Nanobody edits at the surface of a Streptomyces EndoU domain

A tryptophan on a strand of the target marked one end of the binding site, together with a tyrosine and an arginine. The other end was a helix carrying both aspartates and small or aliphatic side chains. The target was an EndoU domain-containing protein from Streptomyces europaeiscabiei, possibly a single domain of it, and the binder was a nanobody. All structures and binding outcomes here came from a model, and none was measured.

Target sequence: MIHGDRTGGGHKWPGQPGKTVFPRGWDTDKILDGIADVATSPNSVRTQQTGRAGALYTRNGDPSRWKVEGVVDGVNIRVIYEPATDRIVTGFPYQP

Starting nanobody: QVQLQESGGGLEQPGGSLRLSCATSGVSSRPTRVGWYRQAPGKQRELVATFHIFIPPEYADFVEGRFTISRDNAKNTVYLQMNGLRPEDTAVYYCHALNLSRRRLRFESYWGQGTQVTVSS

Here is the predicted structure of the unmutated complex.
Amino acid sequence: MIHGDRTGGGHKWPGQPGKTVFPRGWDTDKILDGIADVATSPNSVRTQQTGRAGALYTRNGDPSRWKVEGVVDGVNIRVIYEPATDRIVTGFPYQP
Amino acid sequence: QVQLQESGGGLEQPGGSLRLSCATSGVSSRPTRVGWYRQAPGKQRELVATFHIFIPPEYADFVEGRFTISRDNAKNTVYLQMNGLRPEDTAVYYCHALNLSRRRLRFESYWGQGTQVTVSS
């Protein structure tokens, strides 16, 4: 599963201390669908967070990470994605 | 499931051009990567070019600027424009998609049936 969560870095209701929480009515399938939708939607805002622009890896050889942000059913979702390894690192709700 | 349909292969002379098409369809088609691979007889399948939704296209070294991958989102189609064809480009060309499945967040590979490209004088 993605880092710390298939749902699971404490973001599924009722959540864990210090973590944002998806709405109570979102089950695991809904959460994972929302993450996949944001990760692949053309409407999402994509920001490369590490590495030179367009590079698959940082100078140190770590996969470059991208922040991908979008909205599903009124919930703002942030996904961290590594294109070099085709990996969803994590996804969670956030406050804009 | 994701379905891939290649077209545009054929016979061409050295120095000629071909344009391959790969139309994608199917429920939950959410490819993050679509690309072209080729396989000549007796050789292993090798990457030619890959389009990724986040980064500039990547090309194998042997392409040497002769091929260009592009996308038409309205048609859900990815193209490979092949210029300056050489006999060494003779192969079956396969479209590949890496699709992000819902619910499980798994990347799954899908392949087309292939289209033959033959370059001979």
């Amino acid at each position: 599963m993605i880092h710390g969560d298939r749902t699971g870095g404490g973001h599924k209701w009722p959540g864990q201390p210090g973590k944002t929480v998806f709405p109570r009515g979102w089950d695991t399938d809904k959460i994972l669908d929302g993450i996949a939708d944001v990760a692949t939607s053309p409407n999402s805002v994509r920001t490369q967070q590490t590495g030179r622009a367009g590079a698959l890896y940082t100078r140190n050889g770590d996969p470059s990470r991208w922040k991908v942000e979008g909205v599903v059913d009124g919930v703002n979702i942030r996904v961290i994605y590594e294109p070099a390894t085709d990996r969803i690192v994590t996804g969670f709700p956030y406050q804009p | 499931q994701v379905q891939l349909q290649e077209s545009g292969g054929g016979l061409e002379q050295p120095g000629g051009s071909l344009r391959l098409s790969c139309a994608t369809s199917g429920v939950s088609s959410r490819p993050t990567r679509v690309g072209w691979y080729r396989q000549a007889p007796g050789k292993q399948r090798e990457l030619v070019a890959t389009f990724h939704i986040f980064i500039p296209p990547e090309y194998a070294d042997f392409v040497e600027g002769r091929f260009t991958i592009s996308r038409d989102n309205a048609k859900n189609t990815v193209y490979l424009q092949m210029n300056g064809l050489r006999p060494e480009d003779t192969a079956v060309y396969y479209c590949h998609a890496l699709n992000l499945s819902r619910r499980r967040l798994r990347f799954e590979s899908y392949w087309g049936q292939g289209t033959q490209v033959t370059v001979s004088s």

Numbering is sequential along each chain rather than by an antibody scheme. Edited positions always belong to the binder. Each candidate was built from and compared with the template, the best design up to that point.

Candidate 1 changed R to G at position 30 in CDR1 and F to V at position 54 in CDR2. R30 had paired with target D37 and touched T40, while F54 had rested on target R46, W66, V68, Y81 and P83. Predicted affinity rose, and this became the template. G30 lost the salt bridge, V54 kept target R46, W66 and P83, and binder S29, T32 and I53 gained contacts. Smaller side chains may have let both loops settle closer.

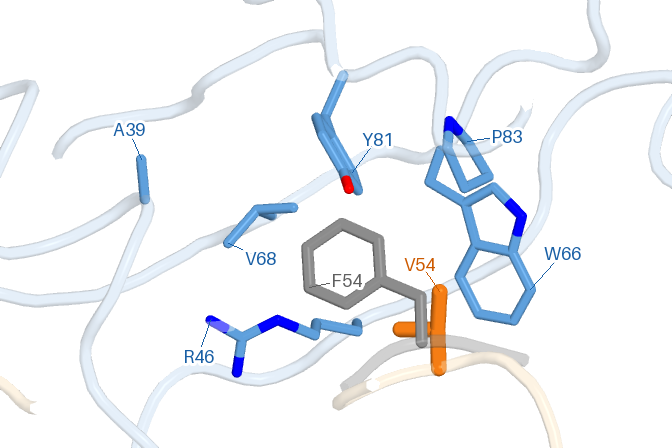
F to V at position 54 beside target R46, W66, Y81 and P83, with the old side chain gray, the new orange and target residues blue. Here and below, any dashes link polar atoms that lie close in one sampled model; the description keeps to bonds found in a majority of the models.

Candidate 2 carried R to L at position 33 in CDR1 and F to L at position 107 in CDR3. R33 had bonded to target D86 and the P83 backbone, and F107 had covered target Y81, D86 and I88. The predicted loss was large, and no reliable pose emerged. Leucine can supply neither a salt bridge nor a broad aromatic face, and either deficit could have mattered.

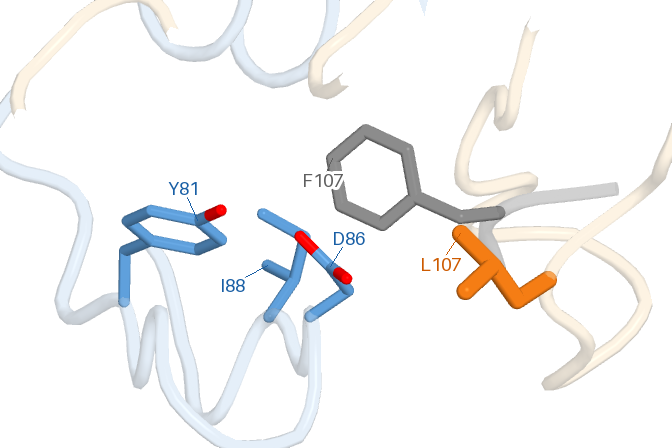
F to L at position 107, laid onto the earlier pose, with target Y81, D86 and I88.

Candidate 3 combined I to Y at position 55, L to E at position 100 and L to F at position 105. I55 had touched target L56 and P83, and the two CDR3 leucines had shared a largely nonpolar patch around target A36 and I88. It was far inferior by the score and could not be placed confidently. Burying a charge or crowding the patch were plausible causes.

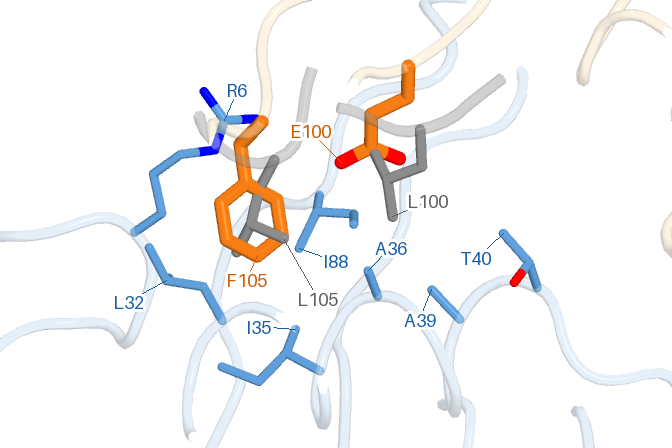
L to E at position 100 and L to F at position 105, with target L32, I35, A36, T40 and I88.

In candidate 4, the edits were S to D at position 28 and R to E at position 102. S28 had hydrogen-bonded to target D37, and R102 had formed salt bridges with target D33 and D37. It was predicted to bind more weakly. D28 lost contact, and E102 sat near both aspartates, where it was probably repelled.

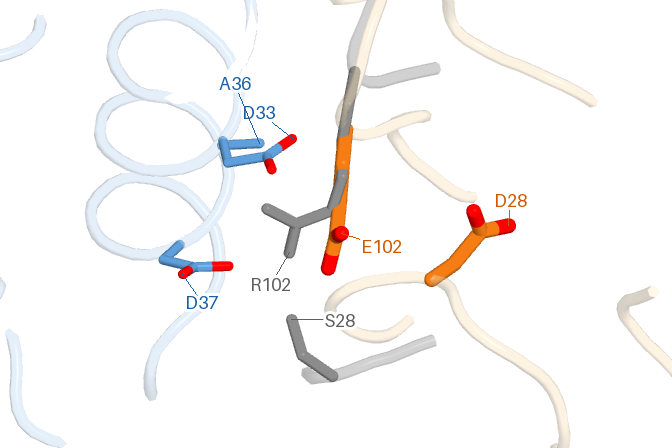
S to D at position 28 and R to E at position 102, with target D33, A36 and D37.

Candidate 5 introduced T to M at position 32, which had touched target T40, and I to L at position 55, which had touched target L56 and P83. The result was a predicted gain, and both edits were carried forward. M32 reached target A39, T40 and Y81, while L55 moved to target G54. The long, flexible methionine may have filled space between helix and strand, though it was not tested alone.

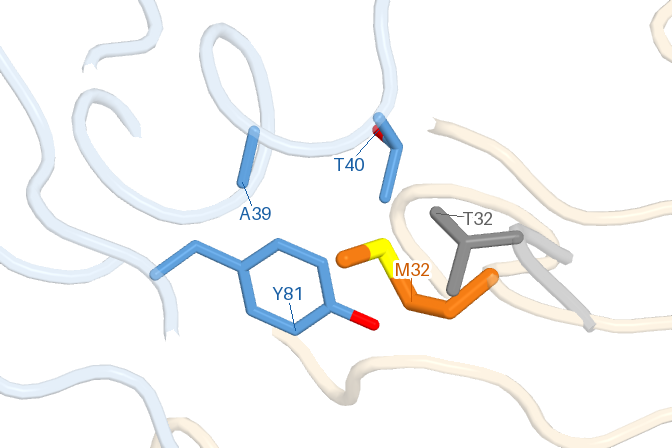
T to M at position 32, with target A39, T40 and Y81.

Candidate 6 had R to K at position 33, S to R at position 101 and R to E at position 104. R33 had paired with target D86, whereas the others had only grazed the helix. Predicted affinity fell. K33 lost the salt bridge, and neither R101 nor E104 made lasting contact. Positive charge alone may not substitute for arginine's reach and geometry.

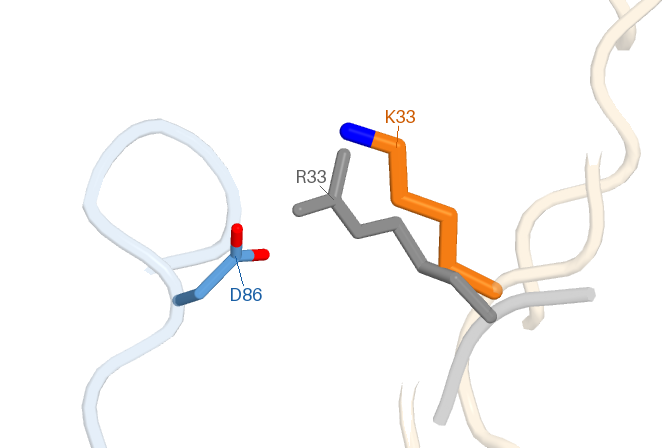
R to K at position 33, with target D86.

Candidate 7 paired R to H at position 102, the partner of target D33 and D37, with R to E at position 106, which had lacked stable contacts. It was inferior by the score. H102 hydrogen-bonded to target D33 and touched A36, while E106 stayed unengaged. Removing positive charge near an acidic surface may have been costly.

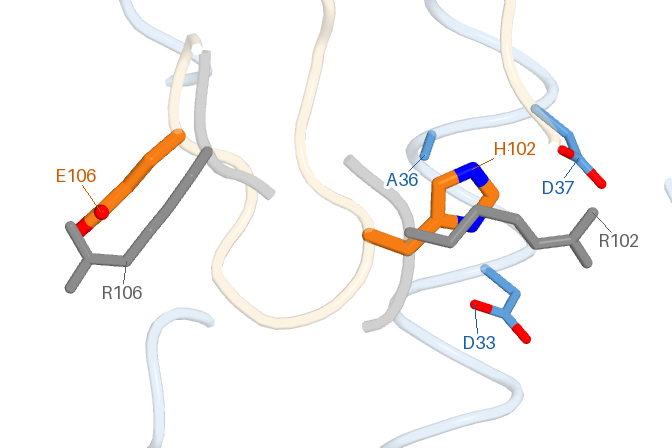
R to H at position 102 and R to E at position 106, with target D33, A36 and D37.

Candidate 8 repeated R to H at position 102, adding R to Y at position 103 and R to N at position 104. R102 had paired with target D33 and D37, R103 with target D29 and D33, and R104 had brushed target L32. It was predicted to bind more tightly and became the template. H102 bonded to target D33 and lay against A36 and D37, while Y103 and N104 only skimmed target L32. Those salt bridges were evidently dispensable, although the contacts did not explain the gain. Histidine's different showing in candidate 7 pointed to the accompanying edits.

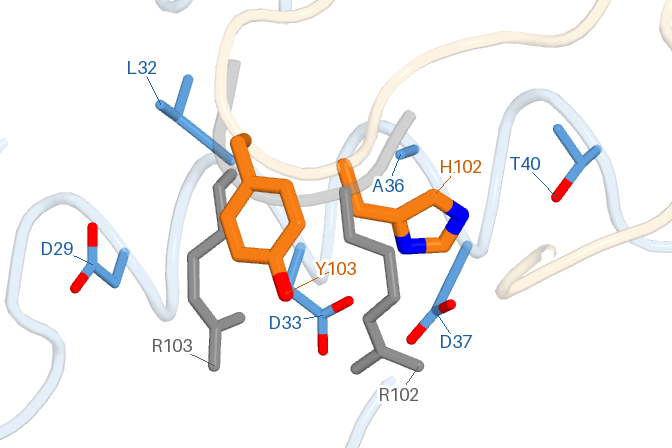
R to H at position 102 and R to Y at position 103, with target D29, L32, D33, A36 and D37.

Candidate 9 restored V to F at position 54 and H to R at position 102. V54 had contacted target R46, W66, Y81 and P83, and H102 had bonded to target D33. A predicted loss followed. R102 regained a salt bridge to target D33, but F54 missed target P83 and binder M32 left target A39 and T40. The larger residues may have displaced neighboring contacts.

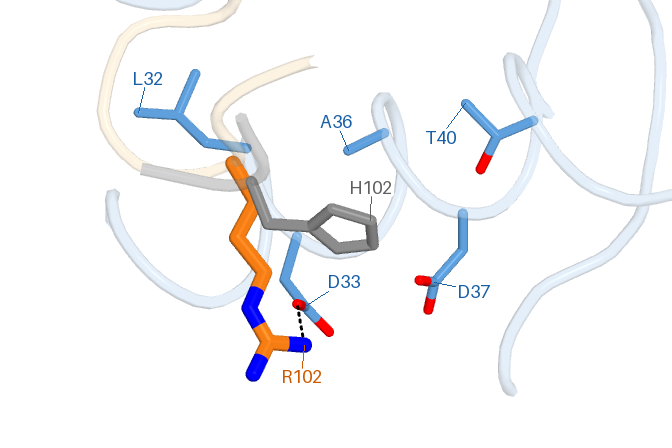
H to R at position 102, with target D33, A36 and D37.

Candidate 10 changed V to T at position 54, N to Y at position 104 and L to T at position 105. V54 had sat by target W66 and Y81, N104 had grazed target L32, and L105 had packed against target L32, I35, A36 and I88. Predicted affinity fell sharply, with no dependable pose. Hydroxyl groups probably suited these nonpolar contacts poorly.

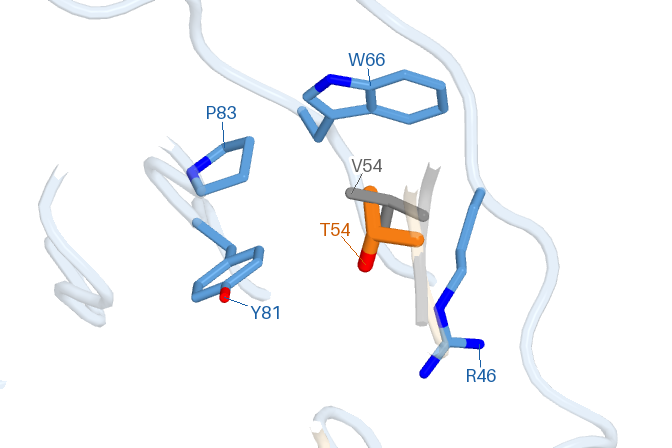
V to T at position 54, with target R46, W66, Y81 and P83.

Candidate 11 comprised M to S at position 32, L to Y at position 100 and N to Q at position 104. M32 and L100 had both touched target T40, with N104 at the margin. It was predicted to bind much worse. The pose shifted, S32 bonded to the target T40 backbone but missed A39 and Y81, and Y100 lost target T40. New hydrogen bonds apparently did not repay lost packing.

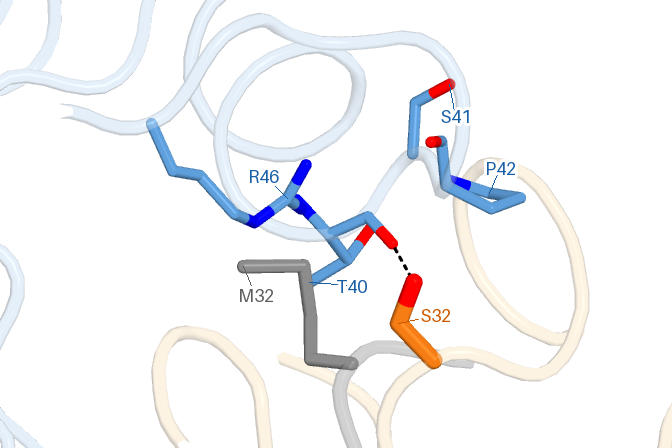
M to S at position 32, with the old binder laid onto the new pose, beside target T40, S41, P42 and R46.

Candidate 12 made S to D at position 101 and Y to F at position 103, where contact with target A36 and L32, respectively, had been faint. Predicted affinity was essentially unchanged, and the template stayed. Neither new residue engaged appreciably, consistent with peripheral positions.

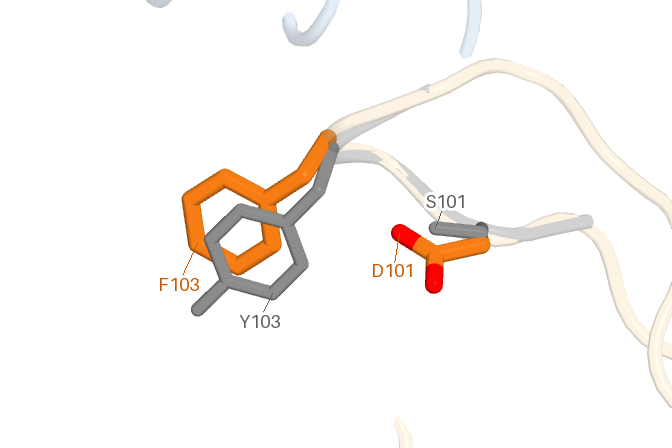
S to D at position 101 and Y to F at position 103, with no target residue near enough to draw.

Candidate 13 joined L to D at position 105, on the target's nonpolar patch, with R to K at position 106, previously unengaged. It was far inferior by the score. D105 kept only target L32, and K106 touched target M1. A short, charged side chain probably left the patch poorly covered.

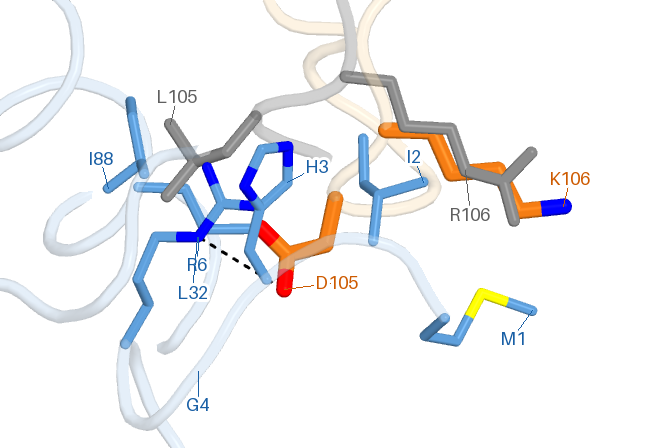
L to D at position 105 and R to K at position 106, with target M1, L32 and I88.

Candidate 14 carried M to F at position 32 and V to Q at position 54, both of which had contacted target Y81. A large predicted loss resulted. F32 missed target A39, and Q54 touched target P42 and R46 but left W66, Y81 and P83. The polar amide likely fitted that ring-lined surface badly.

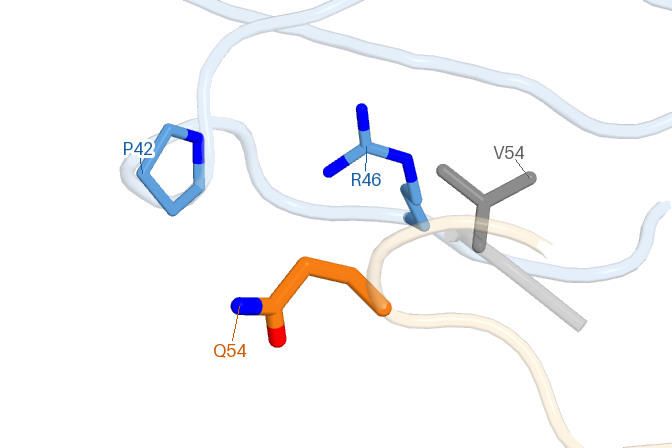
V to Q at position 54, with the old binder laid onto the new pose, beside target P42 and R46.

Candidate 15 edited L to F at position 100 and L to P at position 105, the pair covering target A36 and I88. It was predicted to bind far more weakly. F100 traded target T40 for L32, and P105 made no stable contact. Proline lacks leucine's reach and may also have distorted the loop.

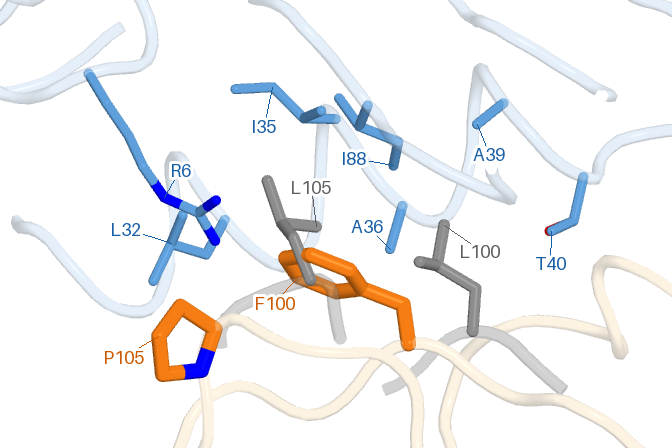
L to F at position 100 and L to P at position 105, with target L32, I35, A36, T40 and I88.

Candidate 16 introduced Y to P at position 103 and N to K at position 104, both in light contact with target L32. Predicted affinity fell. P103 lost contact, K104 remained marginal, and binder H102 left target D37. Proline may have strained the loop beside that histidine.

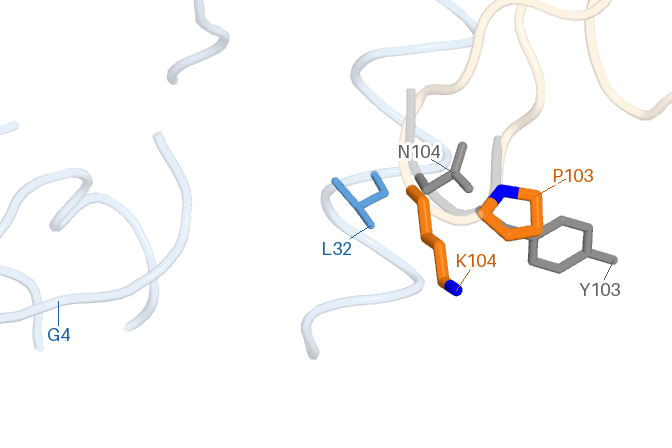
Y to P at position 103 and N to K at position 104, with target G4 and L32.

Candidate 17 combined L to Y at position 55, L to I at position 105 and F to Y at position 107. L55 had touched target G54, L56 and W66, while L105 and F107 had shared target I88. It was predicted to bind much worse. Y55 added contacts, but I105 lost target I35 and A36, and Y107 retained only target D86. Even conservative edits seemed to upset the CDR3 fit.

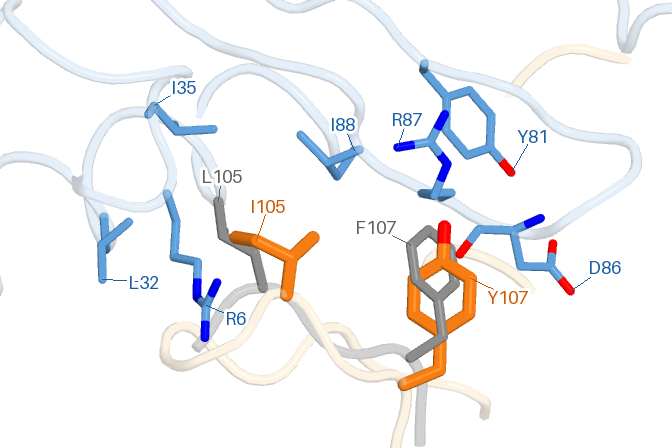
L to I at position 105 and F to Y at position 107, with target L32, I35, Y81, D86 and I88.

Candidate 18 had L to F at position 98, which had rested on target D86, and Y to F at position 103, which had grazed target L32. It was about level by the score and was not adopted. Both phenylalanines made only faint contact, suggesting tolerant positions.

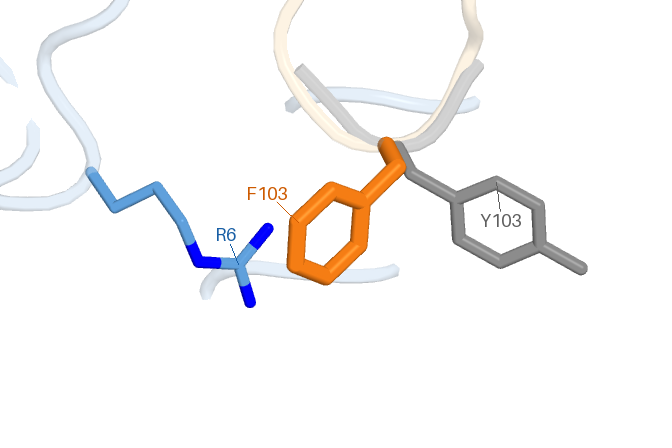
Y to F at position 103, with target R6.

Candidate 19 changed V to I at position 54, L to Y at position 55 and N to F at position 104. V54 and L55 had both touched target W66, and N104 had brushed target L32. Predicted affinity fell steeply. Y55 hydrogen-bonded to target W66, but I54 lost target P83, F104 was unengaged, and binder M32 left target A39 and T40. Extra CDR2 bulk may have pushed CDR1 away.

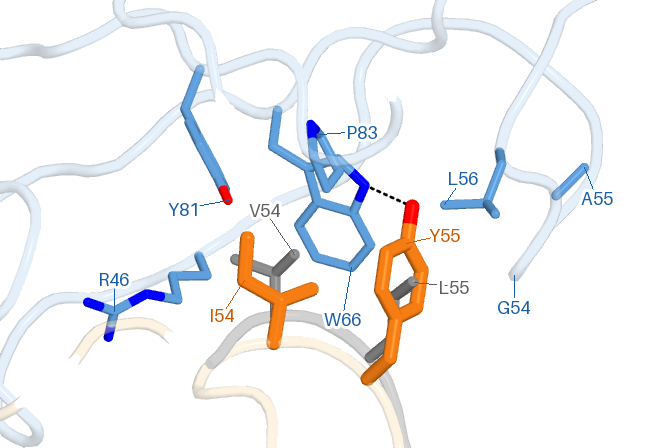
V to I at position 54 and L to Y at position 55, with target R46, L56, W66, Y81 and P83.

The best design overall was candidate 8, which was far superior to the start by the score and had a confidently modelled interface. It held G30, M32, V54, L55, H102, Y103 and N104.

Final nanobody: QVQLQESGGGLEQPGGSLRLSCATSGVSSGPMRVGWYRQAPGKQRELVATFHIVLPPEYADFVEGRFTISRDNAKNTVYLQMNGLRPEDTAVYYCHALNLSHYNLRFESYWGQGTQVTVSS

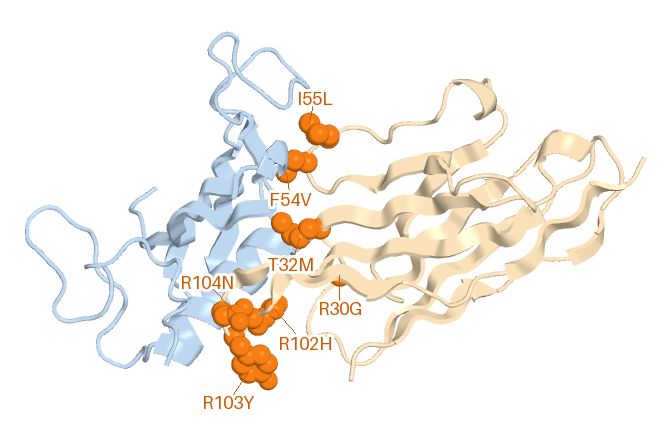
The final complex, with the target pale blue, the binder pale orange and side chains differing from the start as orange spheres.

The predictions favored closely fitted nonpolar side chains, although edits always came in groups and individual credit remained an inference. Binder L100 and L105 covered the patch formed by target L32, I35, A36, T40 and I88, and binder F107 spanned target Y81, D86, R87 and I88. Compact, aliphatic V54 and L55 suited the surface around target W66, and flexible M32 linked target A39 and T40 to Y81. Among polar contacts, the model favored binder R33 against target D86 and, in the final loop, binder H102 against target D33. Positions 98, 101 and 103 tolerated some variation. The predictions argued against charged, polar or reshaped residues at positions 100, 105 and 107, polar or bulkier ones at 54, tyrosine at 55, proline in CDR3, and acidic side chains facing target D33 and D37.